# An antibody against a PEP-CTERM protein

How does an antibody hold a surface made largely of strands, where hydrophobic side chains lie among amides, acids and an arginine? It must cover the oily patches while suiting the polar groups beside them. The target here is a PEP-CTERM sorting domain-containing protein from Roseateles, possibly just one domain of it. All structures and binding outcomes below are computed, not measured.

Target: MKFKTLSSLSSLFMLGWLAVLGPANASPITYEFSGVVASDTAERGWQQFTGSFSFDSVALDAIADPSTAAYAHAGAPWGMSVSFDGGPALLLDSSFNMLVSNDLQGADQWGALAQNGSGSEVFSLSLIDVSASVFDSDALPLGGLTLGNFSFNSFRYESADAELQGQLGSLYCVAGCEAQPPVPVPEPGSLALVAAGLVAMLLRRQGSGR

Starting Fv: VH: EVQLVESGGGLIQPGGSLRLSCAASGLTIGDFDMSWVRQAPGKGLEWVSVINSVGYTEYADSVKGRFTISRDNSKNTLYLQMNSLRAEDTAVYYCARLDRRRNSWGQGTLVTVSS VL: DIQMTQSPSSLSASVGDRVTITCQASQDILYFLNWYQQKPGKAPKLLIYDATKLQTGVPSRFSGSGSGTDFTFTISSLQPEDIATYYCQQQNFFTRTFGQGTRLEIK

Co-folded model of the target and the binder:
Amino acid sequence: MKFKTLSSLSSLFMLGWLAVLGPANASPITYEFSGVVASDTAERGWQQFTGSFSFDSVALDAIADPSTAAYAHAGAPWGMSVSFDGGPALLLDSSFNMLVSNDLQGADQWGALAQNGSGSEVFSLSLIDVSASVFDSDALPLGGLTLGNFSFNSFRYESADAELQGQLGSLYCVAGCEAQPPVPVPEPGSLALVAAGLVAMLLRRQGSGR
Amino acid sequence: EVQLVESGGGLIQPGGSLRLSCAASGLTIGDFDMSWVRQAPGKGLEWVSVINSVGYTEYADSVKGRFTISRDNSKNTLYLQMNSLRAEDTAVYYCARLDRRRNSWGQGTLVTVSS
Amino acid sequence: DIQMTQSPSSLSASVGDRVTITCQASQDILYFLNWYQQKPGKAPKLLIYDATKLQTGVPSRFSGSGSGTDFTFTISSLQPEDIATYYCQQQNFFTRTFGQGTRLEIK
């Protein structure tokens, strides 16, 4: 056994790496979004944007109030990336903060604010449900952000010489949102699934007259 | 240059109603969060209400149910409808944009609620 | 509403003194706190945003620190033109609240 010391060191490092790779942190939760620019004070002519954001599925709520929670993130892998009209990505990962409010003044609210390292570029999202029916607590929304469930949405972007605002057109989870899935559910019979799907599609897409 | 000019203040009896206006120039009020902030004589600042770019509104607890913020984008004008006025509503009312680093304030309009 | 409590309510100090004003939020607001200066008969002026960041054109003797619930505003060397009332204000995405204010006078 020619390299026992190397094997022992490798085993010790692998054990250390396994301890570091333990389930102390869940995978990042990542959403992708897109939307349209309604106004731009710099008149740059940007019309639309696409982007993504990621947050820690186990971030701690720093607020004692049970109706409002704040979740702070700094540095990779957290933060936001935004591109206007397919241009260069703006990397806004120095500071990324989410606020979640459940039934505050009669509404559920979700907000996110992302900044670059100098704070000179800021991108924010706001989702508001005036029926207070989207959240049942101020917990992290680990897969519950569905744009159609909110009464209002908006974005803002600001830099030293420009301010943009507009609205989201899409928002969907692309990673990590199944961190709390139930145990696997047995598949329903294929005929029942096809029939239910077909009826649902006919009722939604073709109107209710069927 | 941004200018915000409030008007419509005056003397009113308790229980009365008053509508404040804020004419904006150099700023398209429909694109931003616009607020009313008041200051009673010799007292501190109190945020009253906001309307955001998509028409969502919020109110301070002290005025909820009595005051209504609105805007007319064609006139670039913000409004505050004040009903059921009380003596404690006596204040200078400011129209303001209160973004995290971009702030604009009017000079204010005085509302006095007294019998 | 989130409550913002400033201390002290009034303060007298001499030119050149270091002045400190504190602000406490009723709940954690991260760093979403601003500081304003208001001179008599004038609208408020933003000095510091996001707890620590100096607004363009504001002298470097003004500074802010803190996060969470406890925040501090400092004038490192008081000048005669600093006679004013100072307000903290929380501004997260959902709510806005001012502190009661601190009246600063110079002896």

HC and LC mark the antibody's heavy and light chains, numbered sequentially rather than by an antibody scheme. Residues without these labels belong to the target. Each mutant is built on, and compared with, the best design so far, called the reference.

## Around HC CDR-H2

Q: HC V54 rests against F152 and Q167, and LC L30 against A70 and N97. Does V to L at HC position 54, with L to A at LC position 30, hurt binding?

A: Yes, predicted binding suffers badly. The mutant cannot be placed reliably on the target, so its contacts offer no explanation and neither mutation can be singled out.

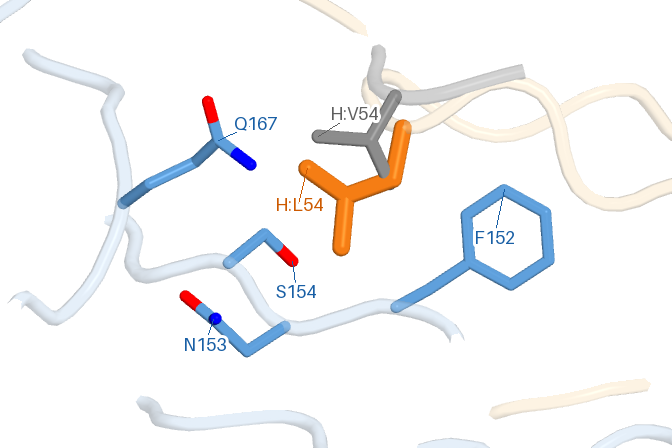
V to L at HC 54, overlaid on the reference pose near F152 and Q167, with the old side chain gray, the new one orange and target residues blue. Throughout, dashed lines are the polar contacts of just the one model drawn; the text counts only contacts that most of the models share.

Q: Would V to S at HC position 54 alone, replacing that contact with F152 and Q167, strengthen the grip?

A: No, the modelled grip weakens. Serine only grazes F152 and N153, and the pose shifts. A small polar group probably covers the aromatic ring less well than valine.

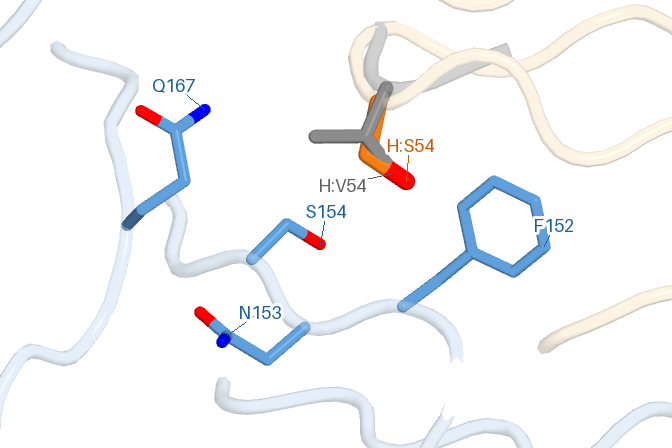
V to S at HC 54, beside F152, N153 and Q167.

Q: HC E58 just brushes Q105 and Q109. Would E to Q at this position improve the design?

A: Yes, a predicted improvement, and the mutant becomes the reference. Glutamine brushes the same residues, so contacts do not explain the gain; shedding a charge near the interface may help.

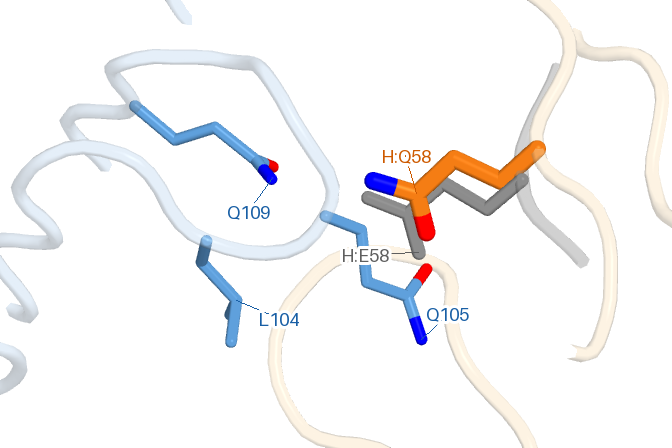
E to Q at HC 58, near Q105 and Q109.

Q: HC Y56 lies against I128, V130 and F152. Might Y to N at this position bind more poorly?

A: Yes, much poorer binding is expected. Asparagine reaches only F152, which HC V54 now loses. The short amide seems unable to cover this hydrophobic patch.

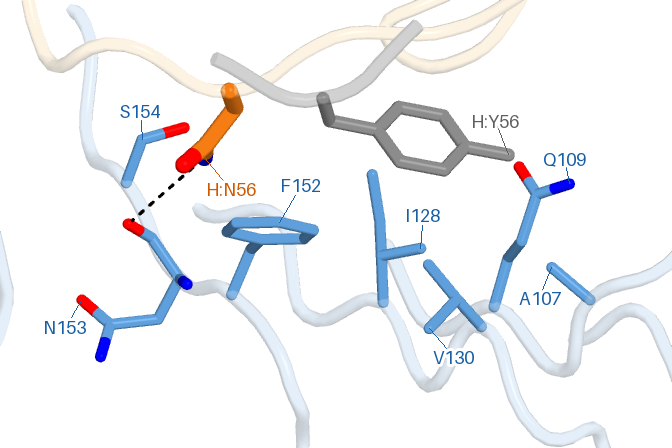
Y to N at HC 56, facing I128, V130 and F152.

## Across the heavy-chain loops

Q: HC Y56 covers that patch, and HC R100 forms a salt bridge with E158. Is Y to I at HC position 56, with R to Y at HC position 100, tighter or looser?

A: Far looser, by prediction. Isoleucine keeps I128 and F152 but misses V130. The new tyrosine hydrogen-bonds to Q115 and meets V122, but the salt bridge is gone. Either loss could matter.

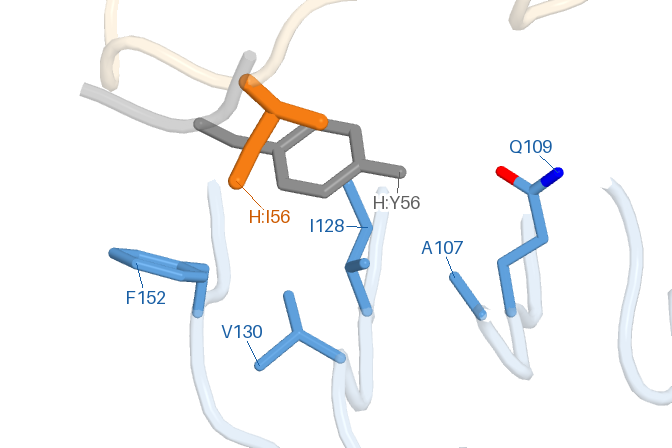
Y to I at HC 56, near I128, V130 and F152.

Q: HC D99 pairs with R156 but also sits near the like charge of E163. Does D to S at this position hurt binding?

A: No, it is predicted to help, and is carried forward. Serine hydrogen-bonds to E163. Replacing repulsion with a hydrogen bond apparently outweighs losing both this salt bridge and one between HC R102 and E163.

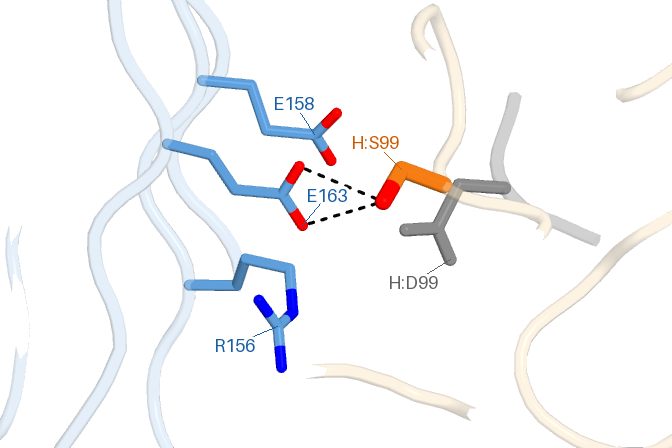
D to S at HC 99, among R156, E158 and E163.

Q: HC D31 touches S39 and hydrogen-bonds to Q165 and, through backbone, R156. Would D to G at this position strengthen the grip?

A: No, the computed grip weakens. Glycine makes only a backbone hydrogen bond with Q165. The lost contacts, and perhaps a floppier loop, may account for it.

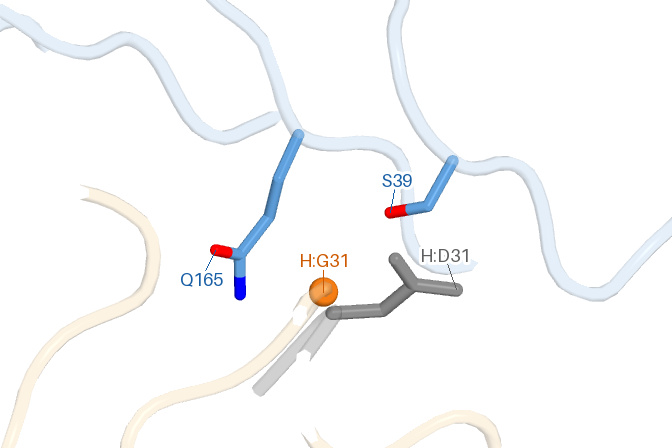
D to G at HC 31, beside S39 and Q165.

## The two CDR3 loops and CDR-H1

Q: HC R101 bonds to the S120 backbone and touches S159 and A160; LC F93 meets L99, G111, A112, L113 and S124. Would R to M at HC position 101, with F to L at LC position 93, be an improvement?

A: Yes, binding is predicted to improve, and both enter the reference. Methionine lies along V122, E158 and S159, with a backbone hydrogen bond to E158. Leucine keeps only G111 and L113. Methionine's nonpolar contact may help, but neither mutation is tested alone.

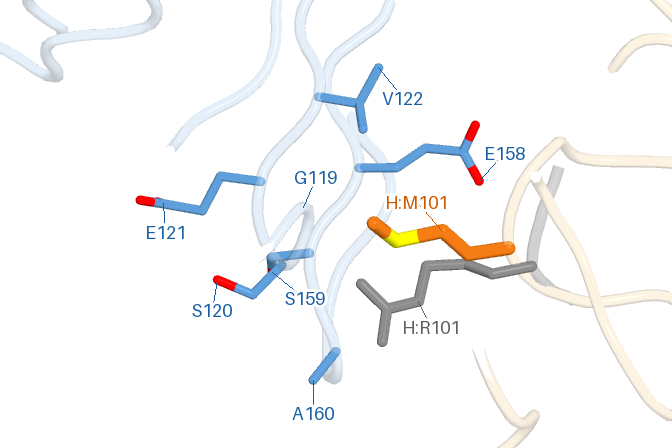
R to M at HC 101, near V122, E158 and S159.

Q: HC D31 still engages S39, R156 and Q165. Might D to N at this position bind more poorly?

A: No, expected binding is similar, so the reference stays. Asparagine reproduces those contacts. Alongside glycine's result, this suggests shape and hydrogen bonding matter here more than charge.

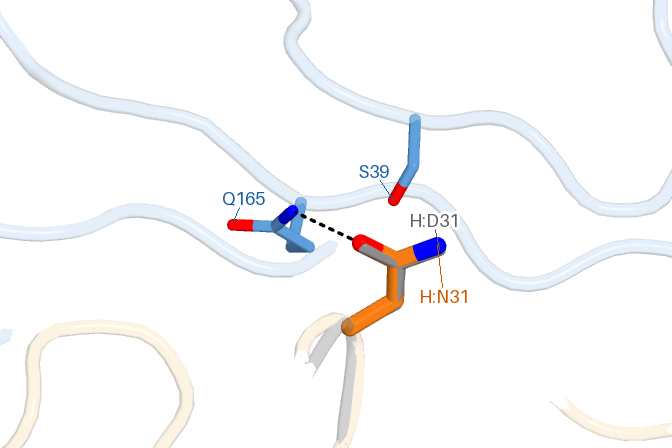
D to N at HC 31, beside S39 and Q165.

Q: HC R102 hydrogen-bonds to the backbone of S159, A160 and A162. Is R to K at this position tighter or looser?

A: Neither; predicted affinity matches the reference, which stands. Lysine makes no lasting target contact, but HC R100 gains a salt bridge with E158, possibly compensating.

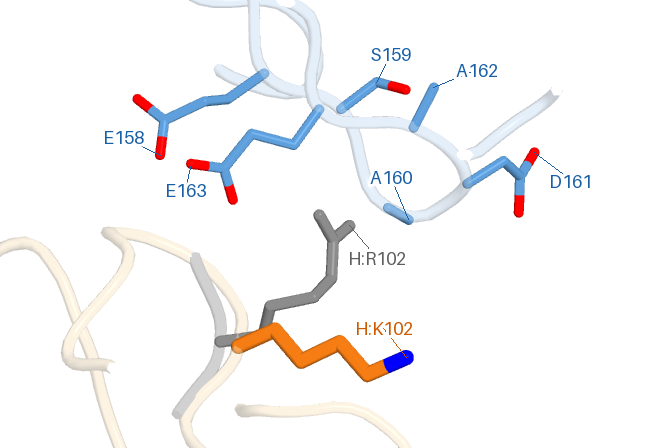
R to K at HC 102, by S159, A160 and A162.

## LC CDR-L1 and heavy-chain contacts

Q: LC Y31 hydrogen-bonds to S95, N97 and Q115. Does Y to D at this position hurt binding?

A: No, it is essentially neutral in the prediction, and is not kept. Aspartate only skims N97 and Q115, suggesting that tyrosine's bonds add little net benefit, perhaps because water can replace them.

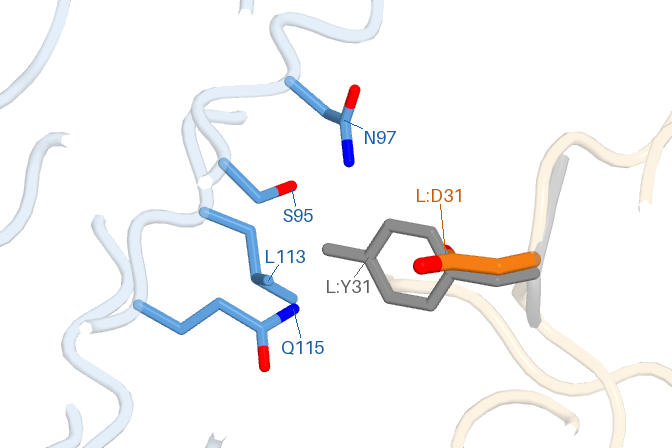
Y to D at LC 31, near S95, N97 and Q115.

Q: LC Q27 leans on I63. Would Q to E at this position strengthen the grip?

A: No, modelled binding stays roughly level, and glutamine remains. Glutamate keeps I63 and bonds to the D65 backbone, but approaches that residue's negative charge. The effects may cancel.

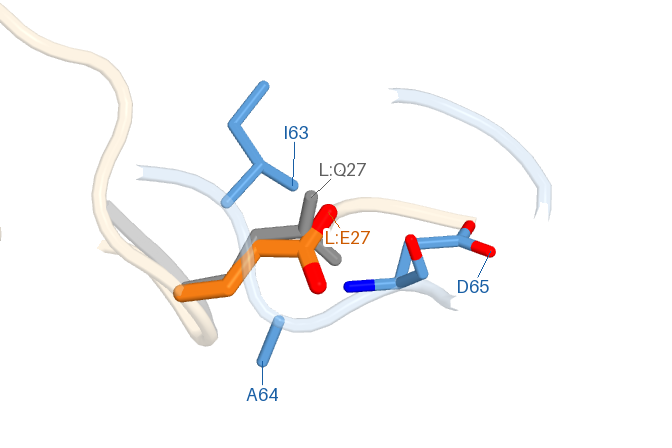
Q to E at LC 27, beside I63 and D65.

Q: HC R97 forms a salt bridge with E163, while LC Y31 bonds to S95, N97 and Q115. Would R to V at HC position 97, with Y to I at LC position 31, improve matters?

A: No, a large predicted setback. Valine has no stable target contact, isoleucine scarcely reaches Q115, and HC D31 loses its hydrogen bonds. Since LC position 31 tolerates aspartate, the lost salt bridge is the likelier cause, though isoleucine could contribute.

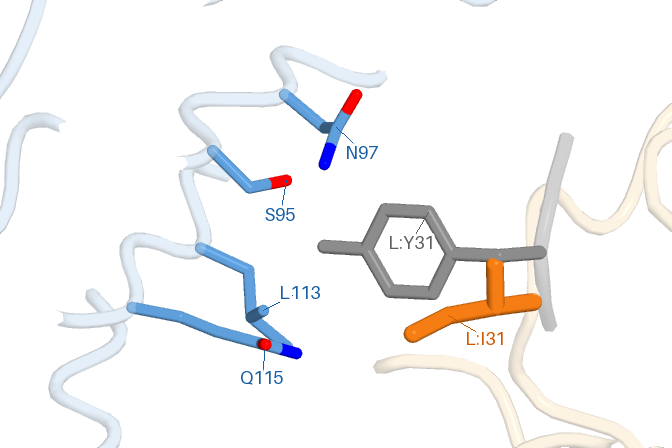
Y to I at LC 31, near S95, N97 and Q115.

## CDR-H2 and the hydrophobic patches

Q: HC N52 grazes I128, and HC S53 touches and hydrogen-bonds to Q165. Might N to L at HC position 52, with S to A at HC position 53, bind more poorly?

A: No, similar binding is expected, and the reference is unchanged. Leucine still only grazes I128, while alanine brushes R156 and Q165. Serine's hydrogen bond appears dispensable, at least in this pairing.

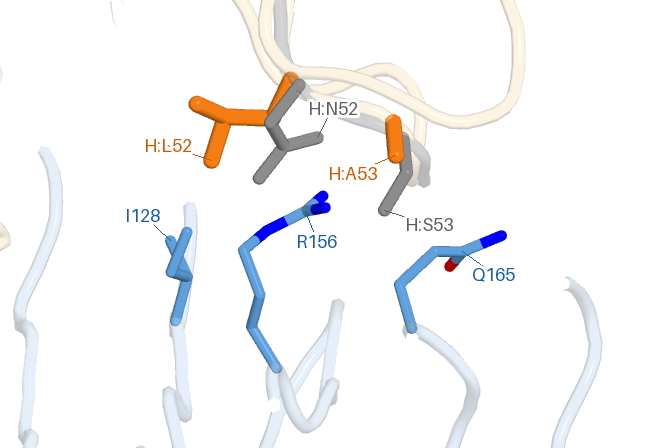
N to L at HC 52 and S to A at HC 53, near I128, R156 and Q165.

Q: HC Y56 covers A107, I128, V130 and F152; LC F32 meets N97, L99 and L113. Is Y to K at HC position 56, with F to W at LC position 32, tighter or looser?

A: Looser, by prediction. Lysine keeps only I128 and V130, and tryptophan loses L113. A charge probably suits the oily patch poorly, but the two effects cannot be separated.

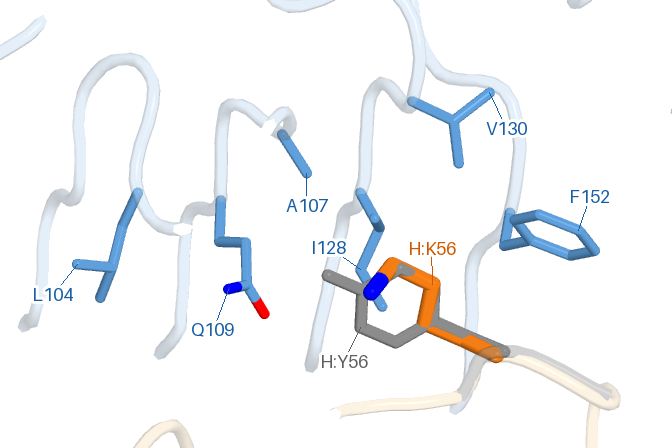
Y to K at HC 56, facing A107, I128, V130 and F152.

## What the target asks of a binder

The best design carries E to Q at HC position 58, D to S at HC position 99, R to M at HC position 101 and F to L at LC position 93. Its interface is confidently modelled, and it is predicted to bind far better than the start.

Final Fv: VH: EVQLVESGGGLIQPGGSLRLSCAASGLTIGDFDMSWVRQAPGKGLEWVSVINSVGYTQYADSVKGRFTISRDNSKNTLYLQMNSLRAEDTAVYYCARLSRMRNSWGQGTLVTVSS VL: DIQMTQSPSSLSASVGDRVTITCQASQDILYFLNWYQQKPGKAPKLLIYDATKLQTGVPSRFSGSGSGTDFTFTISSLQPEDIATYYCQQQNLFTRTFGQGTRLEIK

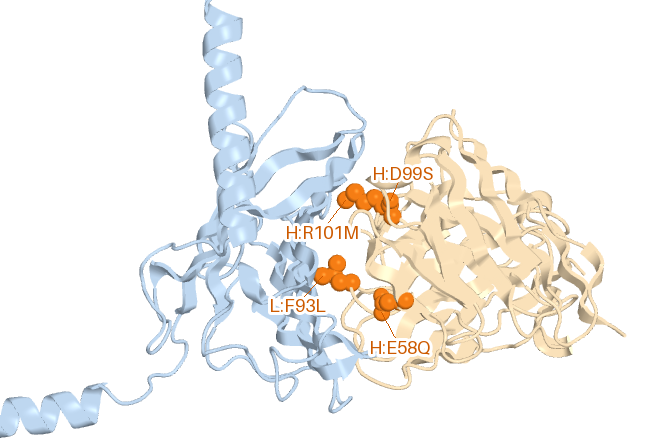
The final complex, with the target pale blue, the binder pale orange and side chains that differ from the start as orange spheres.

The predictions favor hydrophobic cover over I128, V130 and F152, supplied by tyrosine at HC 56 and valine at HC 54. Every mutant replacing either fares worse, though several carry a second mutation. LC F32, LC L93 and LC F94 cover another patch around L99, G111 and L113, and HC M101 meets V122, though their individual worth is untested.

Near E163, they favor a neutral hydrogen-bond donor at HC 99 and, less certainly, arginine at HC 97. HC 31 suits aspartate or asparagine, and HC 58 prefers glutamine to glutamate. LC 27, LC 31, HC 52, HC 53 and HC 102 tolerate some change. The things to avoid are small polar groups over the F152 patch, glycine at HC 31 and an acid beside E163.